# Minibinder mutations against a Mesorhizobium SH3 domain-containing protein

The surface that the binder covers on this target, an SH3 domain-containing protein from Mesorhizobium, is made of short strands and the loops around them. It mixes aromatic and other nonpolar side chains with small alanine and glycine residues and scattered charges.

Target sequence: MRSIAFRIAVLLLAMPYGSATAATCYHVVNVDFWDMLYIRTQPSHLSRAAGAIAPDHYGIIVATGPCKPAGADRKRQWCPVTYYPLPSVSRHGYVKAYFVETAACPDPKNPVAEQ

Starting design, a 94-residue minibinder: GEGENSVDGLIIRSKKLIKRIEKLLKKAKKPVAFFTFTKNENEPPVLAVFSKKAVKQVLKKVKKAVKKRAKRAILLGAVRILSDILKGLKEQLQ

Computed backbone of the complex, before any changes:
């Protein structure tokens, strides 16, 4: 239930933990090794890049809201994120849903990915 | 194509970059930070950060692409990312 509901939609089921929900993070998928997943300032590939995430990224990608439009094909959805390539560095924006998949977040006291 | 940007030229450049990166990577103690350009060169470069593990994965994939003589566009992208990584390693280690 947790892993399946978590992958499909963060909000499919009532959360058992009151007002606080488990954080959602992403891993990069479907991005070639010579390319990067760009974080866009708007949910459009035509908008400016605010950051770049390598396919075998260092750091963590935190979901900051639902991917939109809801129920759309992942190639047409955009997901708001904050990317922390280092603990003191953040980049905010949108990534195409096709290029991310849900992952467990690292320990909140150490947001750097443990890979 | 062009000499250094033909498939053969890009293979040679990739192999040279891989060797240089491998040598410096042995000395690196921290993740490699570098600025890289998006596919749209009118946009400013953006910060990328790779762990040593991530750099090794890129090298492995580029070696595979070189061995199979991947398309020119793929090899050109590989040379670009390897050049950026090398620059970041040099800056970290100076």
């Amino acid at each position: 239930m947790r892993s399946i509901a978590f992958r499909i939609a963060v909000l499919l089921l009532a959360m058992p933990y009151g007002s606080a929900t488990a954080a959602t993070c992403y891993h990069v998928v479907n991005v070639d090794f010579w390319d990067m997943l760009y974080i866009r300032t708007q949910p459009s590939h035509l908008s400016r890049a605010a950051g770049a995430i390598a396919p075998d990224h260092y750091g963590i990608i935190v979901a900051t809201g639902p991917c939109k439009p809801a129920g759309a094909d992942r190639k047409r959805q955009w997901c708001p994120v904050t990317y922390y390539p280092l603990p003191s560095v953040s980049r905010h924006g949108y990534v195409k849903a096709y290029f991310v998949e849900t992952a467990a977040c690292p320990d909140p006291k150490n947001p750097v990915a443990e890979q | 194509g062009e000499g250094e940007n033909s498939v053969d030229g890009l293979i040679i450049r990739s192999k040279k970059l891989i060797k240089r990166i491998e040598k410096l990577l042995k000395k690196a103690k921290k993740p490699v930070a570098f600025f890289t350009f998006t596919k749209n060169e009118n946009e400013p470069p953006v910060l990328a950060v790779f762990s040593k593990k991530a750099v090794k994965q890129v090298l492995k994939k580029v070696k595979k692409a070189v061995k199979k003589r991947a398309k020119r566009a793929i090899l050109l992208g590989a040379v670009r990312i390897l050049s950026d990584i090398l620059k970041g390693l040099k800056e970290q280690l100076q």

All structures and outcomes here come from a structure prediction model, and none has been tested by experiment. Each step mutates the binder and is compared with the running best. At first that is the starting design, which the model cannot place on the target with confidence.

## Step 1: I74A

I74A trims an isoleucine in binder helix 3 whose contacts are unknown at this stage. Predicted affinity decreases. The variant has no reliable pose either, so lost nonpolar surface is only a possible reason.

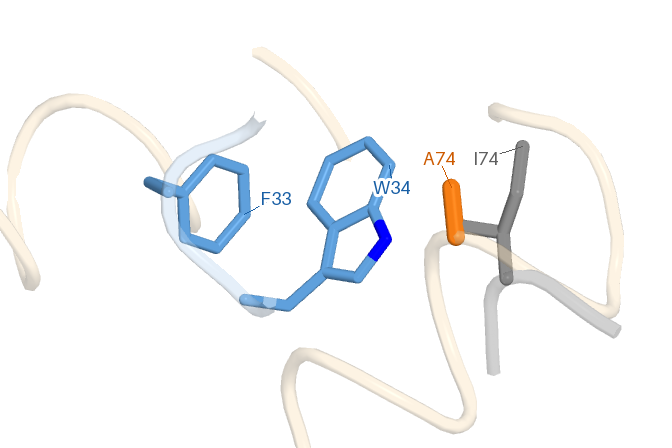
I74A near target F33 and W34, with the old side chain in gray, the new one in orange and target residues in blue. Each close-up shows one of several predicted models, with close polar atoms joined by dashes; only those that persist from model to model count as bonds in the text.

## Step 2: K61L

K61L replaces a lysine in binder helix 2, which has no assigned partner, with leucine. The variant is less likely to bind, by the model. Its placement stays uncertain, and no contact shows whether the lysine's charge or its reach matters.

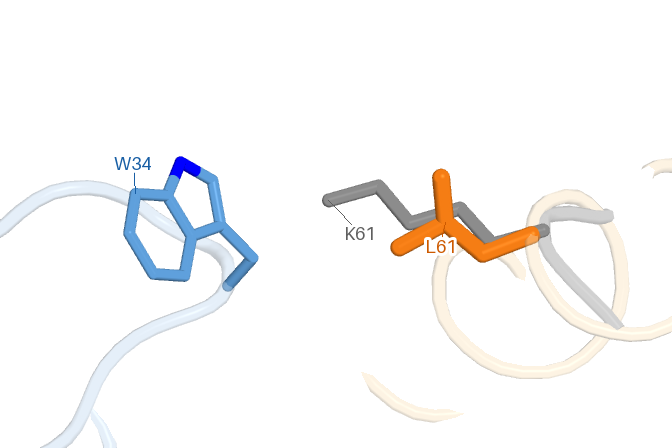
K61L beside target W34, with the old binder laid onto the new pose.

## Step 3: A48S

A48S adds a hydroxyl to a small side chain in binder strand 2, with no established contacts. The mutation is expected to hurt. No dependable pose emerges, though the result may mean that this position prefers to stay nonpolar.

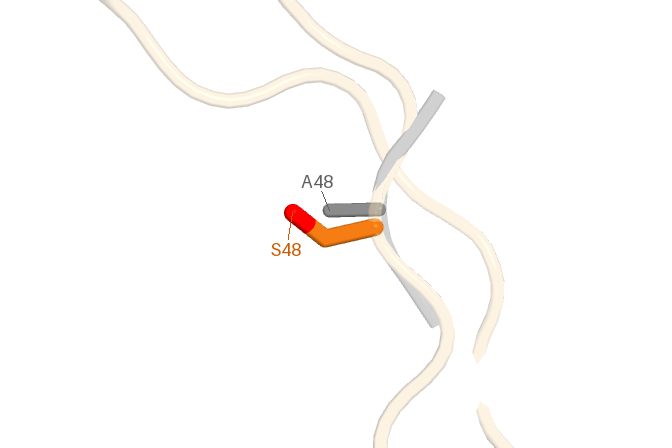
A48S, with no target residue close enough to be drawn.

## Step 4: T36I+Q57Y

Binder T36 in strand 1 becomes isoleucine, and Q57 in helix 2 becomes tyrosine. Neither old residue has a known partner. Together the mutations decrease predicted affinity. The complex remains unresolved, and their effects cannot be separated.

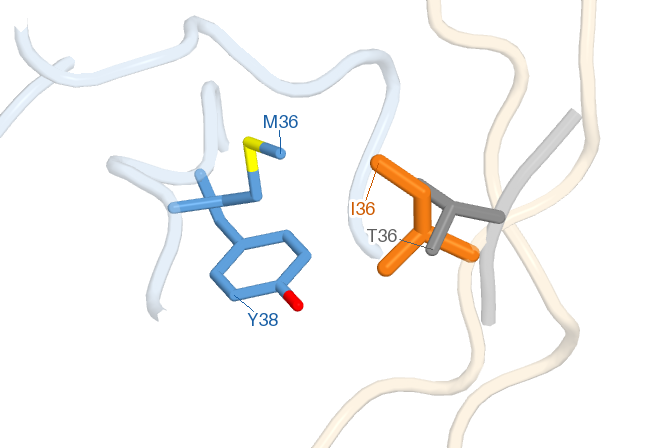
T36I near target M36 and Y38.

## Step 5: E43Y+G77F

Aromatic residues replace binder E43, in a loop, and G77, in helix 3, both without defined contacts. By the model, binding becomes less likely. The pose is still unsettled. Either the lost charge or the added bulk could be responsible.

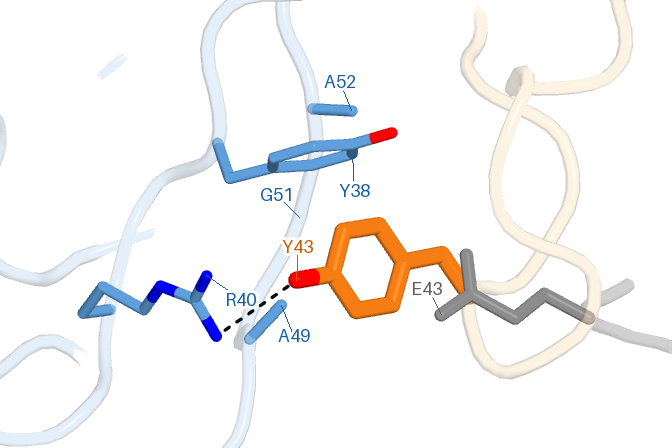
E43Y with target Y38, R40, A49, G51 and A52.

## Step 6: L47W+A78I

This pair enlarges binder L47 in strand 2 and A78 in helix 3, whose neighbors on the target are undetermined. Predicted affinity decreases. The added nonpolar bulk brings no trustworthy pose, so contacts offer no explanation.

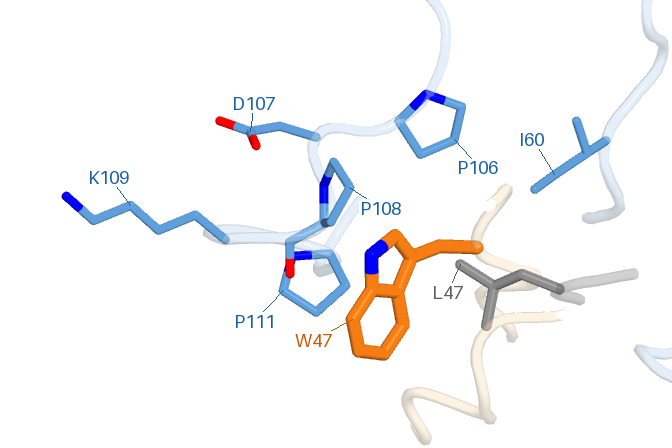
L47W with target I60, P106, D107, P108, K109 and P111, the old binder overlaid on the new pose.

## Step 7: K39D

K39D reverses the charge of a binder loop residue with no known target contact. Predicted affinity is essentially unchanged. The model does now place the binder, with D39 lying against target Y38 and forming a salt bridge with target R40. The charges are complementary, but a plausible contact need not improve a design overall. The starting design remains the running best.

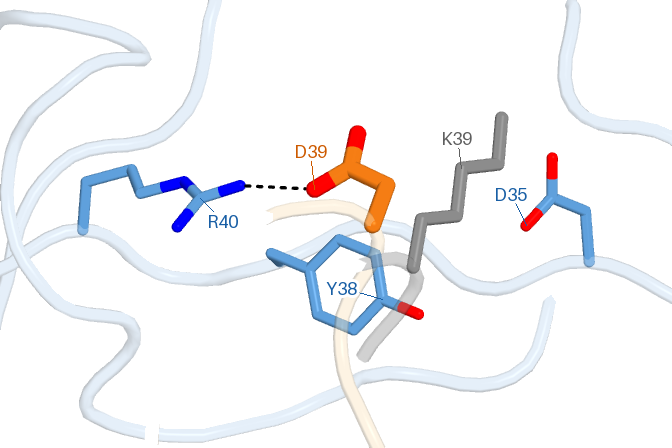
K39D with target D35, Y38 and R40.

## Step 8: K61T

K61T puts threonine in place of the lysine in binder helix 2, still without an assigned partner. This is expected to hurt, and the pose stays uncertain. Threonine suits helices poorly, but helix-friendly leucine also loses here, which suggests that lysine's length or charge is useful.

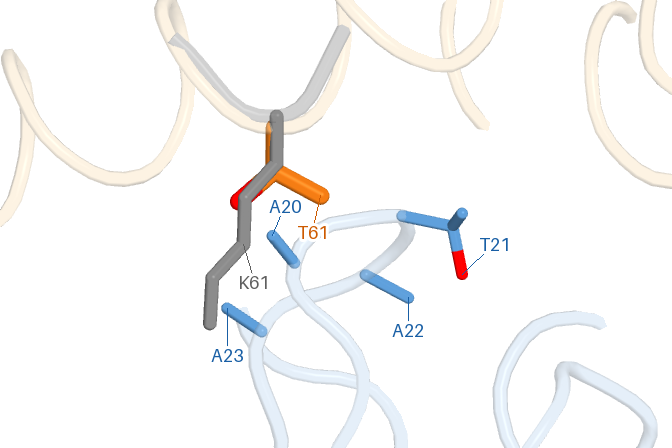
K61T with target A20, T21, A22 and A23, the old binder overlaid on the new pose.

## Step 9: F34Y

F34Y adds a hydroxyl to a ring in binder strand 1 whose contacts are undefined. The model rates the variant less likely to bind. A polar group could be costly in nonpolar surroundings, but there is no reliable complex to support that reading.

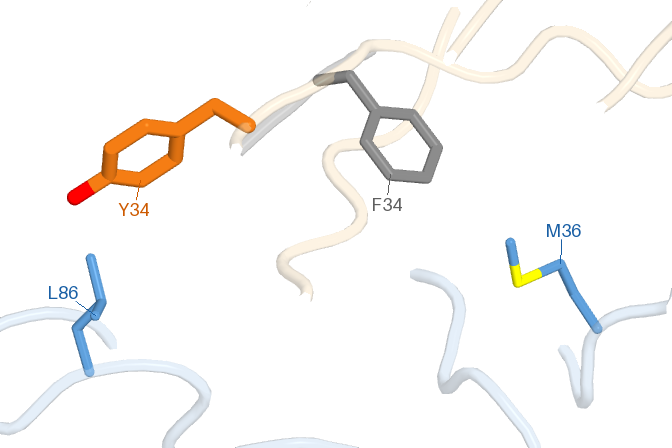
F34Y near target M36 and L86.

## Step 10: F50M

F50M exchanges a phenylalanine in binder strand 2, with no established partner, for methionine. Predicted affinity increases, and the variant becomes the running best. The binder now takes a defined pose in which M50 rests against target A54. A flexible nonpolar chain probably fits beside this small residue more easily than a rigid ring does.

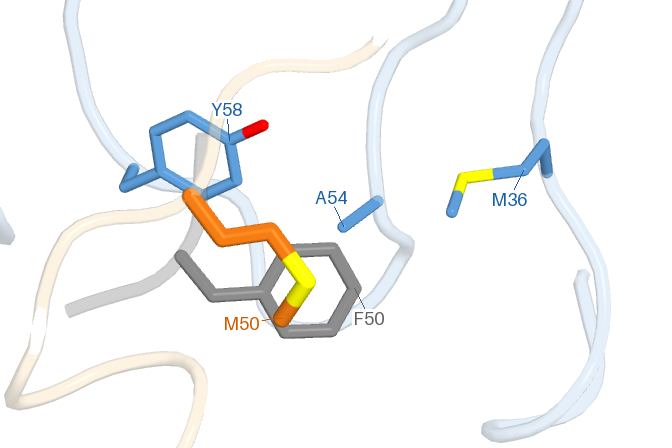
F50M with target M36, A54 and Y58.

## Step 11: A65L

A65L enlarges an alanine in binder helix 2 that makes no consistent contact with the target. Relative to the F50M design, predicted affinity decreases. The pose also becomes uncertain, perhaps because leucine disturbs the binder's own packing.

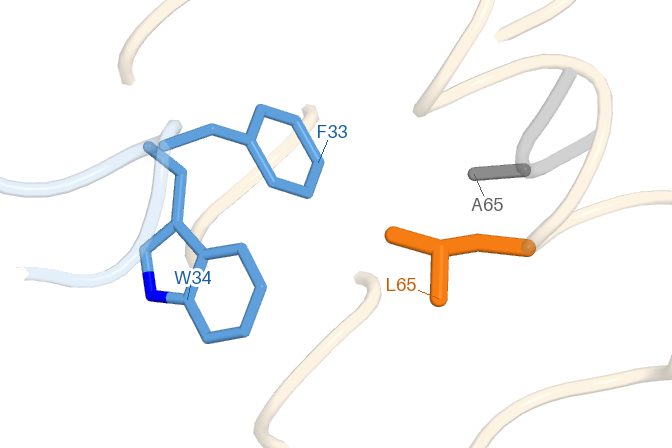
A65L near target F33 and W34.

## Step 12: F34N+E43V

Binder F34, which lies against target M36, becomes asparagine, while binder E43, which forms a salt bridge with target R40, becomes valine. The variant is far less likely to bind, by the model, and can no longer be placed reliably. Removing nonpolar packing and a charge pair together plausibly explains the large loss, though each mutation's share is unknown.

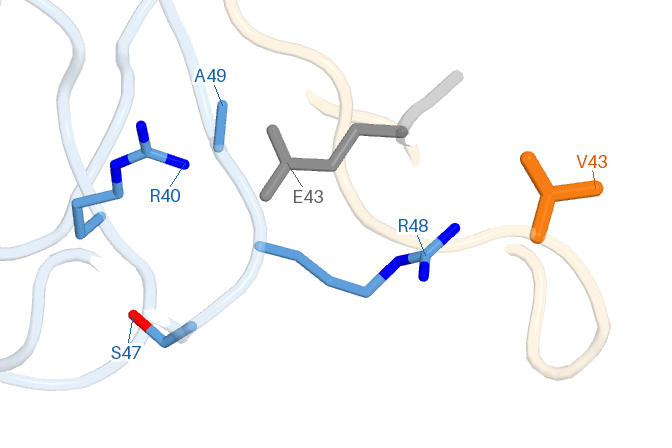
E43V laid onto the earlier pose, with target R40, S47, R48 and A49.

## Step 13: M50V+G77Y

Valine replaces binder M50, the partner of target A54, and tyrosine replaces binder G77, which only grazes target W34. Predicted affinity decreases sharply, and the defined pose is lost. Valine may lack methionine's reach, or tyrosine may crowd a spot where glycine leaves room. Both aromatic substitutions at position 77 so far belong to losing pairs, but neither is tested alone.

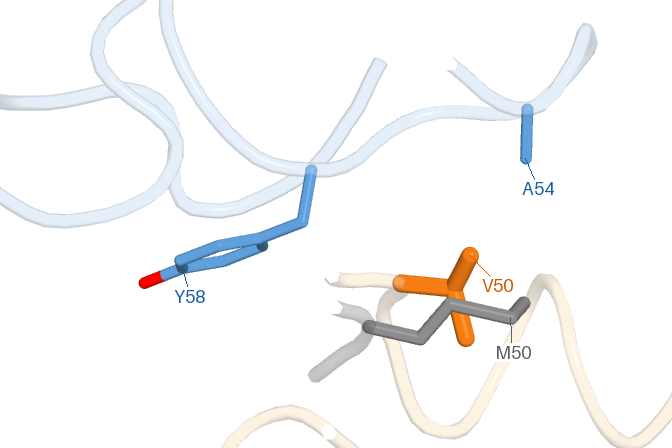
M50V with target A54 and Y58.

## Step 14: F34M+A48W

Binder F34 and A48 both pack against target M36, from strands 1 and 2. Changing them to methionine and tryptophan is expected to hurt. No new contacts can be assigned with confidence. A ring and a small methyl group may form a seat for the target's methionine that the new pair fails to reproduce.

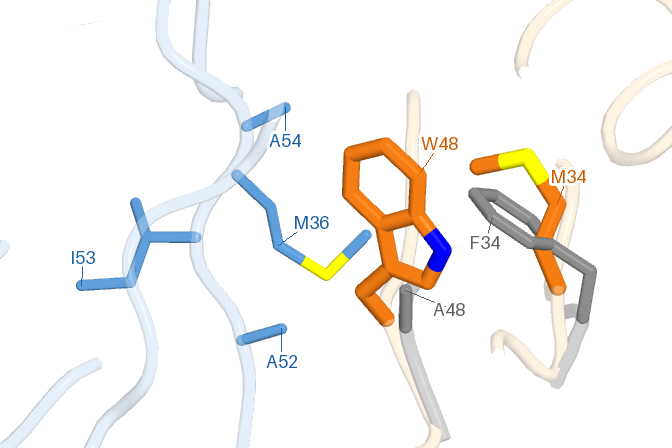
F34M+A48W with target M36, A52, I53 and A54.

## Step 15: L47F+S51F

Phenylalanine replaces both binder L47, which brushes target A52 and R91, and binder loop residue S51, which lightly contacts target Y58 and Q115. Binding becomes much less likely, by the model, and the placement turns unreliable. A light contact need not mean spare room, and one or both rings may obstruct the approach of strand 2.

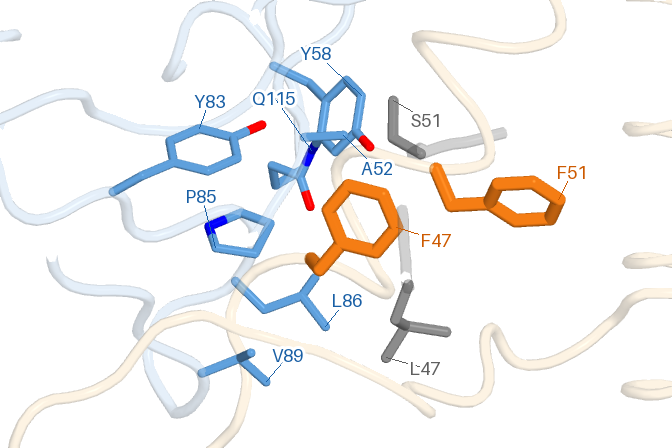
L47F+S51F laid onto the earlier pose, with target residues including A52, Y58, Y83 and Q115.

## Step 16: M50D

M50D puts aspartate at the binder position that rests against target A54. The result is a large decrease in predicted affinity, with no dependable pose. This single mutation shows how sensitive position 50 is. A short, charged side chain would probably give up both packing and hydration beside a nonpolar partner.

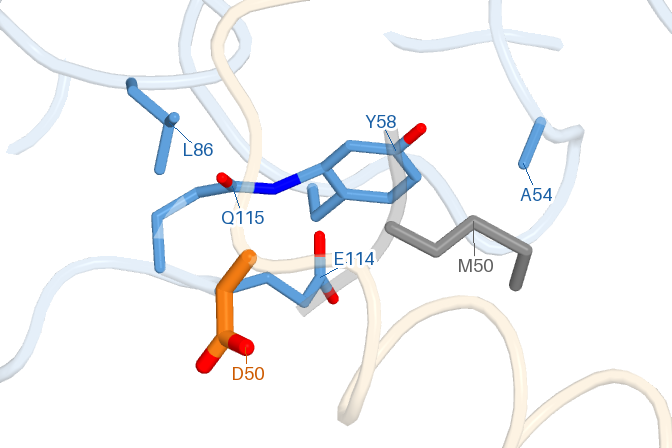
M50D laid onto the earlier pose, with target A54, Y58, L86, E114 and Q115.

## Step 17: S51T

S51T adds a methyl group to the binder serine that skims target Y58 and Q115. Predicted affinity stays about level, so the F50M design remains the running best. T51 packs against target Y58 while retaining a hydroxyl. The position seems to tolerate this modest growth without benefiting from it.

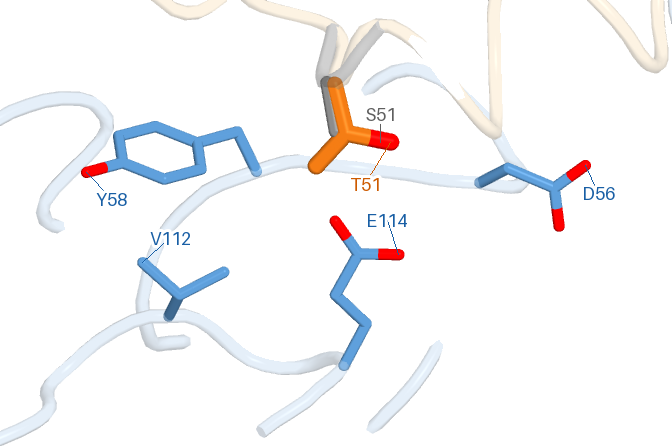
S51T with target D56, Y58, V112 and E114, the old binder overlaid on the new pose.

## Step 18: Q57R

Q57R changes a glutamine in binder helix 2, in marginal contact with target D56, to arginine. The variant is more likely to bind, by the model, and the running best now carries F50M+Q57R. R57 packs against target D56 and forms a salt bridge with it, and binder A54 also comes to rest on that aspartate. The long, positive side chain likely draws this part of the helix toward the acidic residue.

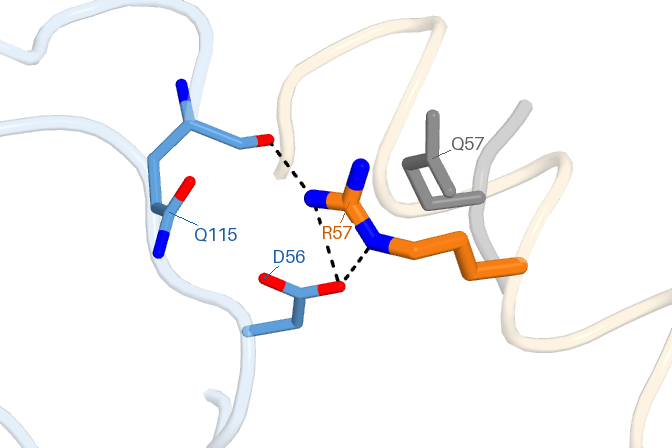
Q57R with target D56 and Q115.

## Step 19: F37R+V58F

Binder loop residue F37, whose backbone hydrogen-bonds to target Y38, becomes arginine. Binder V58 in helix 2, which just reaches target F33, becomes phenylalanine. Predicted affinity increases greatly, and both mutations join the running best.

R37 keeps the backbone hydrogen bond, F58 now packs against target F33, and binder I81 gains contact with target D35. The new aromatic pairing is an appealing explanation, but arginine could also suit the loop better than phenylalanine. Neither mutation is tested alone, so the credit belongs to the pair.

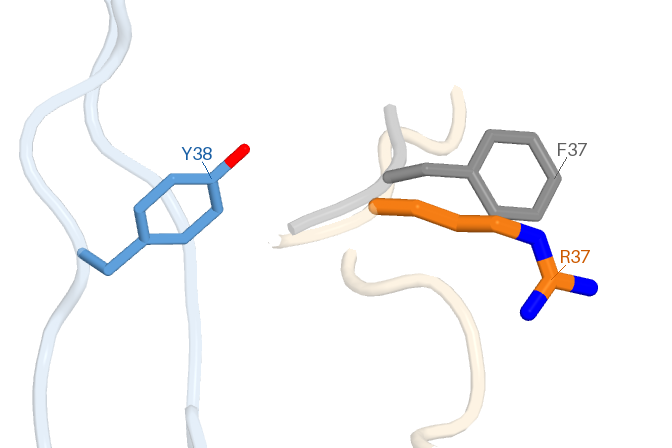
F37R beside target Y38.

## The design with F37R+F50M+Q57R+V58F

The best design overall: GEGENSVDGLIIRSKKLIKRIEKLLKKAKKPVAFFTRTKNENEPPVLAVMSKKAVKRFLKKVKKAVKKRAKRAILLGAVRILSDILKGLKEQLQ

This design is far more likely to bind than the start, by the model, and its interface is predicted with confidence. Binder strand 2 runs along the target, while helices 2 and 3 meet the target loop from F33 to M36.

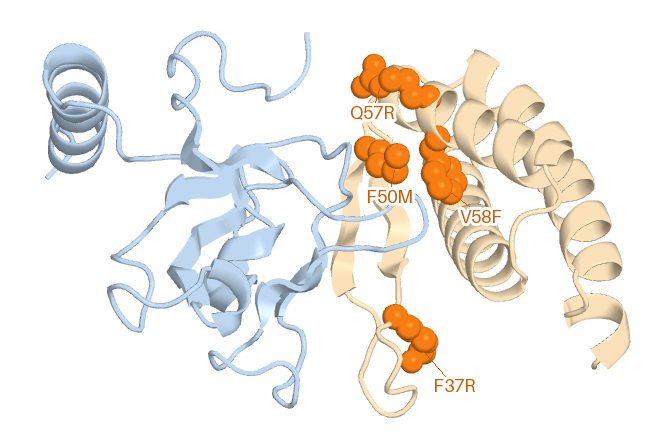
The whole final complex, with the target in pale blue, the binder in pale orange and side chains that differ from the start as orange spheres.

## What this target wants from a binder

The predictions favor a strand that pairs with the target's backbone, here through hydrogen bonds from binder L47 to target A52 and from binder V49 to target Y58. Modest nonpolar side chains complete the fit: binder V46 covers target Y38, A49, G51 and A52, and binder V49 meets target Y58, P85 and L86. At binder position 50, facing target A54, flexible methionine is preferred to phenylalanine and strongly preferred to aspartate.

Around the target's F33 to M36 loop, the model favors nonpolar packing. Binder F34 and A48 meet target M36, binder I74 and I81 meet target W34, and binder F58, K61 and V62 gather around target F33. Single mutations of the starting design support keeping F34, A48, K61 and I74, while the evidence for F58 is shared with R37.

Polar target residues call for matching partners. The clearest case is arginine at binder position 57, opposite target D56. Binder S51 hydrogen-bonds to target E114, and threonine is tolerated at that position. Binder E43 ends up against target R48, with a hydrogen bond to the backbone of target A49.

The predictions argue against negative charge at binder position 50, added hydroxyls at 34 and 48, trimming 74 to alanine, and leucine at 65. Large aromatics at 47, 48, 51 and 77 also look unfavorable, although that evidence comes only from paired mutations.